# Binder notes: the strand face and Phe129 loop of a DUF4304 protein

## The covered face

The target is a DUF4304 domain-containing protein from Bacteroidota. The binder covers a face of β-strands that offers aromatic, aliphatic and threonine side chains, along with an exposed glutamate. Loops border this face, and one carries an arginine beside a prominent phenylalanine. The surface is therefore mostly greasy, with a few charged and polar points.

Target sequence: MNIQEGFKIDEPGIFIPWGIDEHMLTQKLNGHGYNHVTTGYYTISCKSLNGLNCMLGFHFEPRKDGFLNELEFFRTDYSDPGKSFTEFQSYFEAEFGKPTLEANGNEGFKNYAWNLDTVQIVHYVFDRFGPEEHMRIKKINKSESTTTAKSKRADSIKRNDNIVTNLWSRLIGK

The binder is a minibinder of 76 residues, built from short helices.

Starting design: SRRERRIRALLDILIRRAMKRASSGAERRRLRNMFRAVESDSFSEDELLYIIRYFLARFPDLLTEEEAELLRRFTD

Co-folded model of the target and the binder:
Amino acid sequence: MNIQEGFKIDEPGIFIPWGIDEHMLTQKLNGHGYNHVTTGYYTISCKSLNGLNCMLGFHFEPRKDGFLNELEFFRTDYSDPGKSFTEFQSYFEAEFGKPTLEANGNEGFKNYAWNLDTVQIVHYVFDRFGPEEHMRIKKINKSESTTTAKSKRADSIKRNDNIVTNLWSRLIGK
Amino acid sequence: SRRERRIRALLDILIRRAMKRASSGAERRRLRNMFRAVESDSFSEDELLYIIRYFLARFPDLLTEEEAELLRRFTD
Repeated sequence: MNIQEGFKIDEPGIFIPWGIDEHMLTQKLNGHGYNHVTTGYYTISCKSLNGLNCMLGFHFEPRKDGFLNELEFFRTDYSDPGKSFTEFQSYFEAEFGKPTLEANGNEGFKNYAWNLDTVQIVHYVFDRFGPEEHMRIKKINKSESTTTAKSKRADSIKRNDNIVTNLWSRLIGK
Repeated sequence: SRRERRIRALLDILIRRAMKRASSGAERRRLRNMFRAVESDSFSEDELLYIIRYFLARFPDLLTEEEAELLRRFTD
């Protein structure tokens, strides 16, 4: 799929564009059983990426532009963290190709990132309460990327490791 | 704070409810680790918000509407 335009859910068969707001999302999910978790956060059970069975989370920042800014993929049925992590990684690599970056992560798991033009995809383990894989797709502002890229070439490897760590910190800090 | 203590007391109850329903050893271990964090003096507000969102997203059927609304208000 062209992830820079949006995300295609296979079951239910719905296309979610990045320019969607909360009202438009709930209209598209109507009749498919979604959960309104809290302000700006919705989930649905789905199949995606040609057979990955998971939960899909939709994150909005209503106090900002009110548009969809992040997708989250997780499982509620989770007995084997290593197997689950490998499965998510395999499905995402089949769709999006090889990660652009990798770093050491928690409990012997790797942190992976796909740095694309208008989105970043990350896969990591949160282990504060035991290993739990997180897969996320975040929309990136172009003006923010342009400034960082030019001045940080020598620091880009260190910066990219920090981007994965920053996403982890945002999860814990927000 | 008083509001934070109220939320911690509710989470203690919710973790106990989830433990009774837990279907795997990995899930029970995660819930035990969350329980220890809730009881800990080193428990951060960010960890608290994570646990709240975890229950709202993964165990909505274990909460009354009143309990869910209390948790949601805390995350706002």

At the start, helix 2 of the binder lay along the target's Phe129 loop. Its Arg30, Asn33 and Met34 all touched Phe129. On helix 3, Glu47 paired with the target's Arg128, Tyr50 sat against Phe126 and Phe129, and Arg58 reached Phe74 and Glu132. Ala57 nestled against Val37 and Tyr41, while helix 4 and the tail after it met Val37, Thr38 and Thr39.

All the structures and binding outcomes below were computed by prediction models; none was measured in a laboratory.

## From the Phe129 loop to Glu132

The opening round combined Arg30Ala, Ala37Phe, Glu47Ile and Asp76Tyr. In the parent, Arg30 lay on the target's Phe129 and hydrogen-bonded to the backbone of Pro131, and Glu47 formed a salt bridge with Arg128. Ala37 only grazed that loop, and Asp76, in the tail, hydrogen-bonded to Thr39. The set was predicted to be strongly damaging, so the parent stayed. The model gave no reliable placement for the variant. Two charged side chains that had polar partners were lost together, which may have contributed, but the round cannot apportion blame.

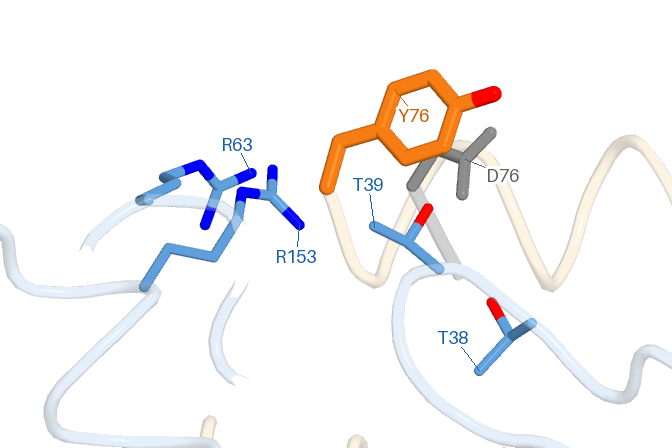
Asp76Tyr near the target's Thr38, Thr39, Arg63 and Arg153, with the old side chain in gray, the new one in orange and the target's residues in blue. In every panel, a dashed line is a polar contact in that particular model; some don't hold up in repeat predictions, and the text doesn't count them.

Arg58Asp was then tested alone. Arg58, on helix 3, rested on the target's Phe74, hydrogen-bonded to the backbone of Arg75 and formed a salt bridge with Glu132. The mutation was computed to be highly unfavorable and was dropped. No dependable pose emerged. A likely reason is charge: aspartate would put a negative group where a positive one had faced Glu132.

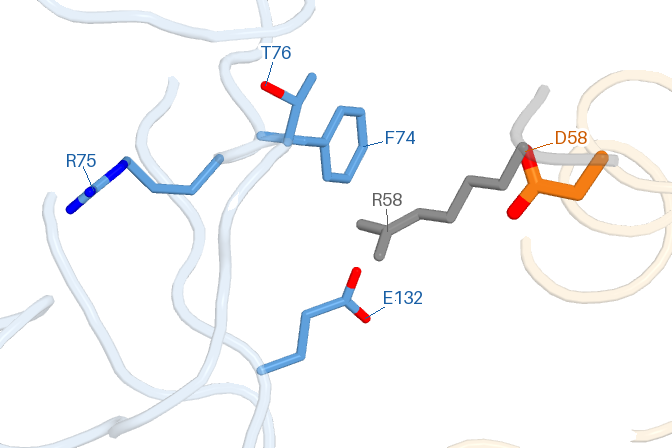
Arg58Asp beside the target's Phe74, Arg75, Thr76 and Glu132.

The next round joined Arg30Met on helix 2 with Asp46Glu, Arg53Glu and Tyr54Arg on helix 3. Arg30 had its contacts with Phe129 and Pro131, Asp46 had no steady target contact, and Arg53 and Tyr54 lightly touched Val37 and Glu132. Together the mutations were expected to reduce affinity greatly, and the parent was kept. The binder shifted. Arg54 gained salt bridges with the target's Glu72 and Glu132 but came near Arg136, while Glu53 hydrogen-bonded to Thr38. Asn33 lost its contacts with Phe129, and Glu47 no longer lay against Arg128. The new polar contacts apparently did not repay the disturbed Phe129 loop.

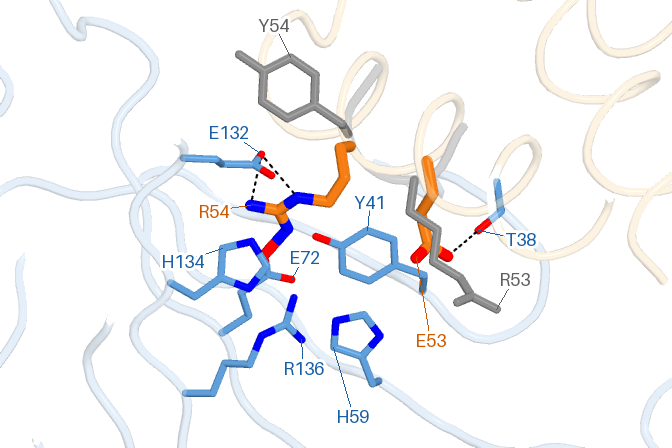
Arg53Glu and Tyr54Arg near the target's Thr38, Tyr41, His59, Glu72, Glu132, His134 and Arg136, with the old binder laid onto the new pose.

## Around Phe129, Phe74 and Arg128

Phe43Leu changed a loop residue just before helix 3 that had no steady contact with the target. It was predicted to be advantageous and became the new parent. Leu43 now rested on the target's Phe129, and Arg30 also reached Tyr78. The smaller, still greasy side chain may have suited this spot better than the bulky ring.

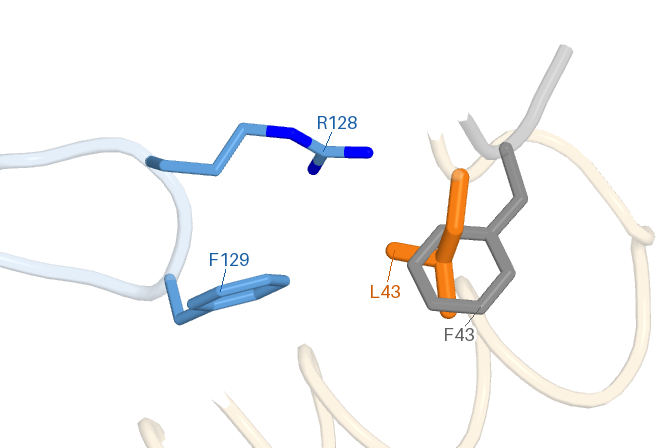
Phe43Leu near the target's Arg128 and Phe129.

Arg58 came up again, this time as Arg58Met. In the new parent it still lay on the target's Phe74 and paired with Glu132. The mutation was computed to be unfavorable, and the parent was retained. Met58 kept the Phe74 contact but not the salt bridge, and nearby contacts with Pro81, Tyr78 and Tyr41 fell away. Methionine carries no charge to answer Glu132, which probably explains at least part of the loss.

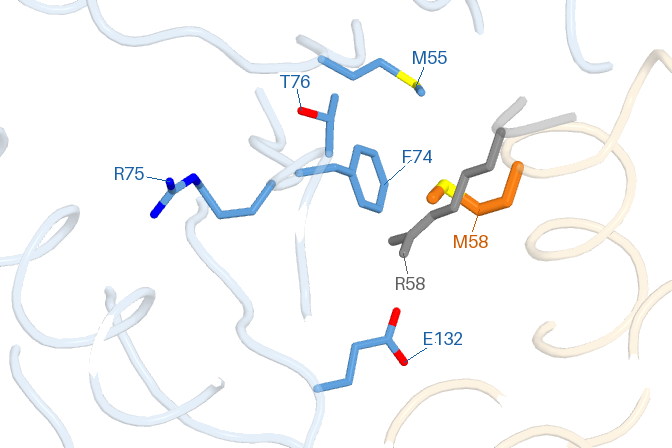
Arg58Met near the target's Met55, Phe74, Arg75, Thr76 and Glu132.

A four-part round followed: Arg29Thr on helix 2, Glu47Asp on helix 3, Phe74Tyr on helix 4 and Asp76Ala in the tail. Arg29 skimmed the target's Phe129, Glu47 held Arg128, the binder's own Phe74 touched nothing on the target, and Asp76 bonded to Thr39 and, through its backbone, to Arg63. The set was predicted to be tolerated, with no real change, and was not carried forward. Asp47 preserved the salt bridge with Arg128, as its matching charge would allow. Ala76 lost the hydrogen bonds, and Leu43 lost its hold on Phe129, so gains and losses may have balanced.

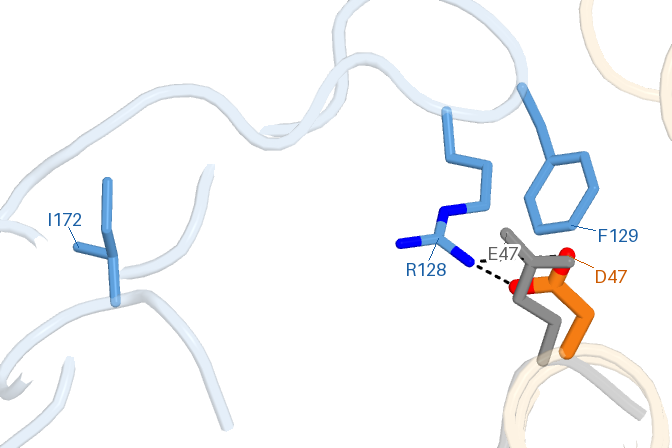
Glu47Asp near the target's Arg128, Phe129 and Ile172.

Asp46Tyr altered a helix 3 residue with no steady target contact. It was expected to reduce affinity, and the parent remained in place. Tyr46 found no steady contact either; the only listed loss was Ala57 against the target's Tyr41. These contacts do not explain the result.

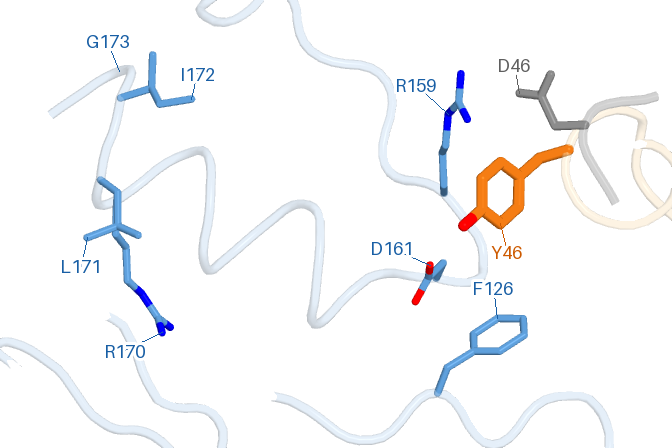
Asp46Tyr near the target's Phe126, Arg159, Asp161, Arg170, Leu171, Ile172 and Gly173.

## Phe129 and the Val37 strand

Arg30Leu, Ala37Tyr, Ala57Ser and Arg72Ser were made together. Arg30 touched the target's Tyr78 and Phe129 and hydrogen-bonded to Pro131's backbone. Ala37 grazed the same loop, and Ala57 sat on Val37 and Tyr41. Arg72, on helix 4, lay on Thr38 and bonded to the backbone of Val37. The combination was computed to be severely unfavorable and was set aside, with no trustworthy pose to inspect. Leucine cannot replace arginine's side-chain hydrogen bond, but the other changes may matter just as much.

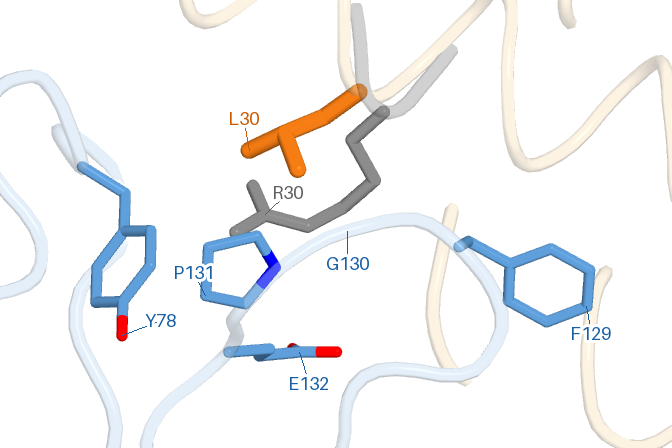
Arg30Leu near the target's Tyr78, Phe129, Gly130, Pro131 and Glu132, with the variant laid onto the earlier design's pose.

Glu47Met removed the helix 3 acid that paired with the target's Arg128. It was predicted to be tolerated, leaving the parent as it was. Met47 lay against Phe126, Arg128 and Phe129, although Leu43 lost its contact with Phe129. Greasy contact may have made up for the missing salt bridge.

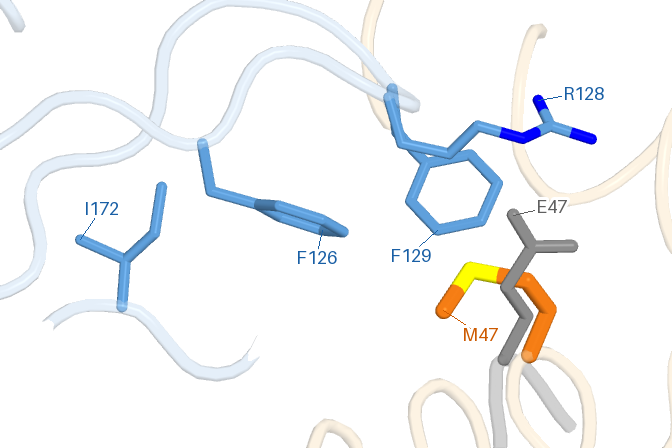
Glu47Met near the target's Phe126, Arg128, Phe129 and Ile172.

The following round brought together Arg29Glu, Leu56Glu, Arg58Phe and Arg72Ala. Arg29 merely skimmed Phe129. Leu56 lay on the target's Val37, with its backbone hydrogen-bonded to Asn35. Arg58 held Phe74 and Glu132, and Arg72 held Thr38 and Val37's backbone. This set was expected to reduce affinity drastically; the parent was unchanged. The pose could not be trusted. Putting a charge at greasy Leu56 and removing it at Arg58 are both plausible problems, though neither was isolated here.

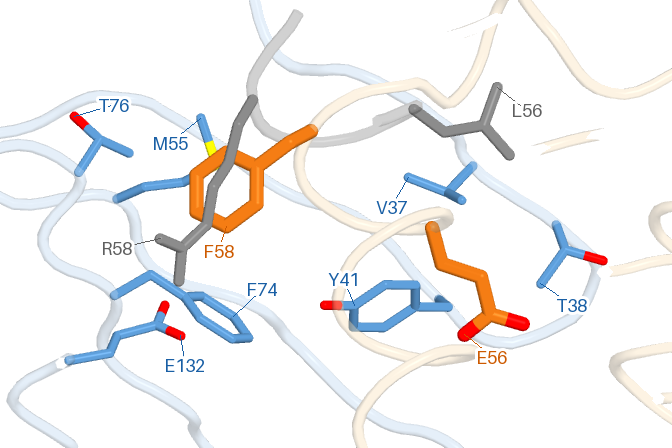
Arg58Phe and Leu56Glu near the target's Val37, Thr38, Tyr41, Met55, Phe74, Thr76 and Glu132.

Next came Ala26Leu, Tyr50Trp, Ala57Glu and Arg72Glu. Ala26, on helix 2, touched the target's Pro81. Tyr50 lay on Phe126 and Phe129 and hydrogen-bonded to Glu132, while Ala57 and Arg72 met the Val37 strand. The group was predicted to be very damaging and went no further. Without a credible pose, no new contacts could be read. A larger, charged residue in place of Ala57 may have fitted poorly beside Val37 and Tyr41, but its share is unknown.

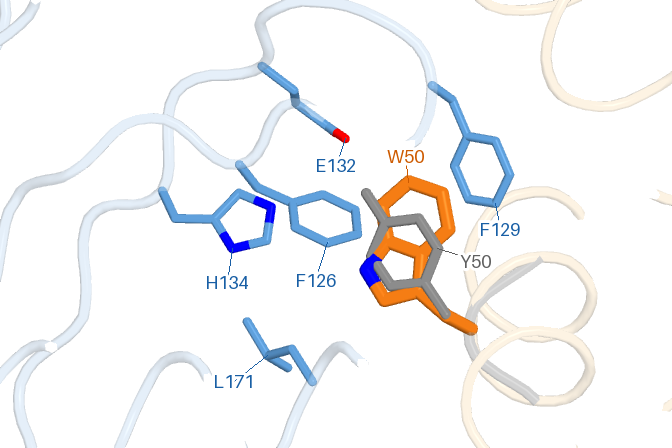
Tyr50Trp near the target's Phe126, Phe129, Glu132, His134 and Leu171, with the variant laid onto the earlier design's pose.

## The Tyr78 loop, Pro81 and Phe74

Glu27Gln, Arg30Asn, Asp46Glu and Arg58Leu formed another group. Glu27 lightly touched the target's Thr76 and Tyr78, Arg30 held the Phe129 loop, Asp46 lacked a steady contact, and Arg58 joined Phe74 to Glu132. The group was computed to be unfavorable, so work continued from the same parent. The binder shifted. Asn30 met only Gly130, and Leu58 touched Phe74 and Pro131 without a salt bridge. The shorter side chain at 30 and the lost charge at 58 may both have weakened the fit.

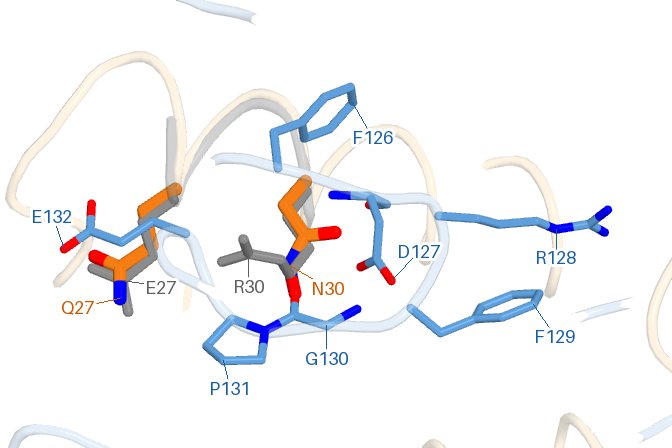
Arg30Asn and Glu27Gln near the target's Phe126, Asp127, Arg128, Phe129, Gly130, Pro131 and Glu132, with the old binder laid onto the new pose.

Ser24Thr, Arg29Thr, Tyr54Val and Arg72Ala were also tried as a set. Ser24, in the loop before helix 2, sat on the target's Ser79; Arg29 and Tyr54 made only light contact with Phe129 and Glu132; Arg72 held Thr38 and Val37's backbone. The set was expected to reduce affinity severely and was not adopted. Its placement was unreliable. Alanine at 72 cannot make the old side-chain hydrogen bond, a possible but unproven cause.

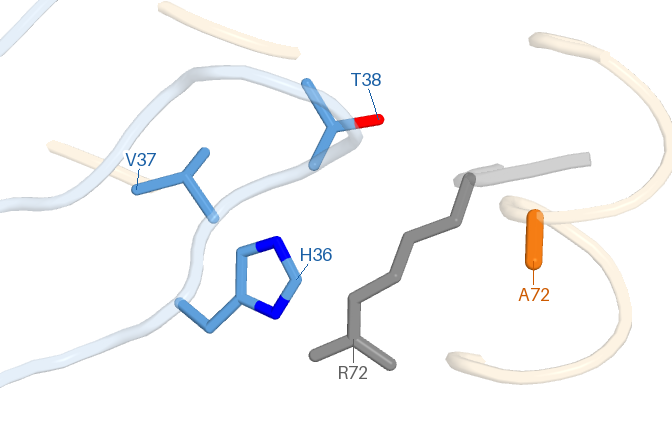
Arg72Ala near the target's His36, Val37 and Thr38, with the variant laid onto the earlier design's pose.

Ala57Phe placed a large ring on helix 3 where alanine had rested on the target's Val37 and Tyr41. It was predicted to be damaging, and the parent held its place. Phe57 touched Val37, Thr43, Met55 and Phe74, but the binder moved and lost contacts at Ser79, Pro81 and Tyr78. The ring was probably too bulky for the original fit.

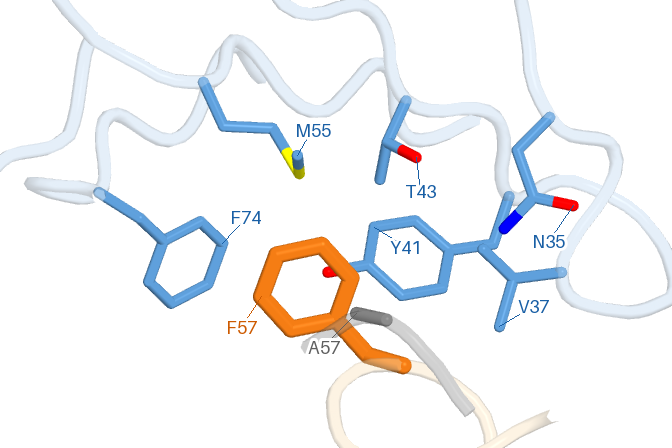
Ala57Phe near the target's Asn35, Val37, Tyr41, Thr43, Met55 and Phe74.

## The Phe129 edge and the Val37–Tyr41 strand

Arg29Met tested a helix 2 residue that only skimmed the target's Phe129. It was computed to be neutral and was not carried forward. Met29 made the same faint contact, which fits a position with little role in binding.

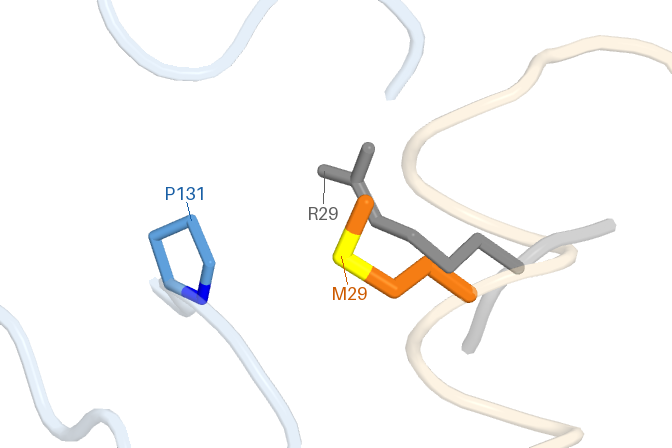
Arg29Met near the target's Pro131.

Arg58Leu was now examined by itself, replacing the arginine that touched the target's Phe74 and paired with Glu132. It was expected to reduce affinity, and the parent was kept. Leu58 rested on Phe74 and Thr76, yet the salt bridge was gone, as were contacts at Ser79, Pro81 and Tyr41. Once more, greasy contact did not seem to make up for the lost charge.

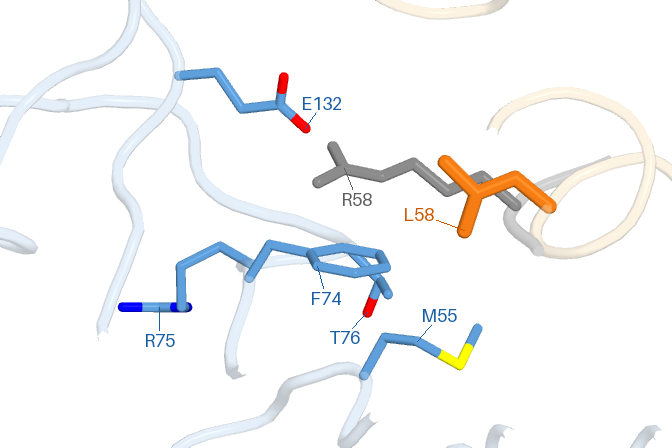
Arg58Leu near the target's Met55, Phe74, Arg75, Thr76 and Glu132.

Phe35Leu, Arg53Gln, Phe55Leu and Arg72Gln were introduced together. Phe35 and Phe55 had no steady target contact, Arg53 lay on the target's Tyr41, and Arg72 touched Thr38 and bonded to Val37's backbone. The combination was predicted to be advantageous and became the new parent. Gln53 kept Tyr41 and added a hydrogen bond to Thr38, while Gln72 bonded to the backbones of His36 and Val37. Tyr50 gained His134, and Tyr54 settled on Glu132. Uncharged polar side chains may suit this strand, but the four effects were not separated.

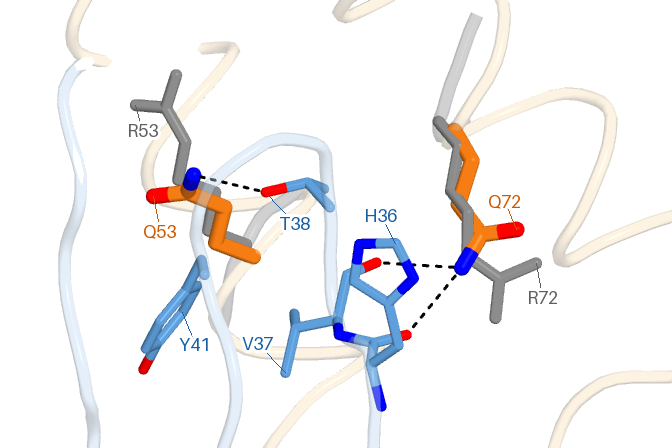
Arg53Gln and Arg72Gln near the target's His36, Val37, Thr38 and Tyr41.

## The final design

That last parent was the overall best. It was expected to bind with far greater affinity than the starting design, and its modelled interface was confident.

Final design: SRRERRIRALLDILIRRAMKRASSGAERRRLRNMLRAVESDSLSEDELLYIIQYLLARFPDLLTEEEAELLQRFTD

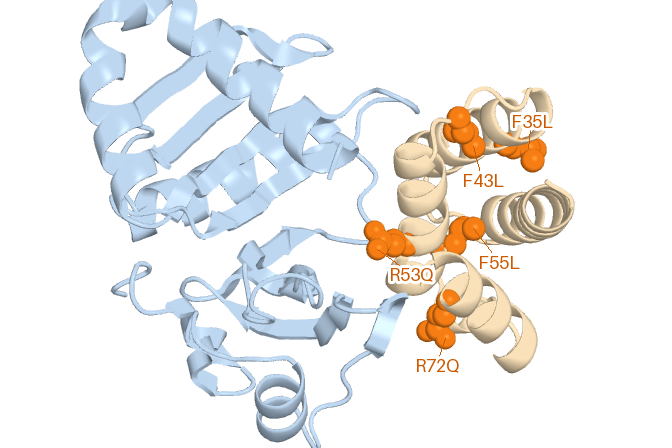
The whole final complex, with the target in pale blue, the binder in pale orange and the side chains that differ from the start as orange spheres.

## What this target wants from a binder

The predictions favor arginine at position 58, where it can lie on the target's Phe74 and pair with Glu132. Aspartate, methionine and leucine each did worse alone, aspartate by the widest margin. Position 57 favors something small beside Val37 and Tyr41, since phenylalanine there was unfavorable by itself.

Around Phe129, leucine at 43 was preferred to phenylalanine, although its direct contact came and went in variants that scored no worse. Arg30, Asn33, Met34, Tyr50 and Ile51 all meet Phe129 in the final model. Keeping Arg30 is prudent, but every replacement there came with other changes. Position 47 is more forgiving: it can pair with Arg128 as an acid or lie against the loop as methionine.

Along the Val37 strand, glutamine at 53 and 72 belonged to a favorable set, while alanine, serine and glutamate at 72 appeared only in failed ones. That hints at a long, polar, uncharged side chain without proving it. Position 29 seems free to vary, at least to methionine. Tyrosine at 46 is best avoided, even though the contacts do not show why.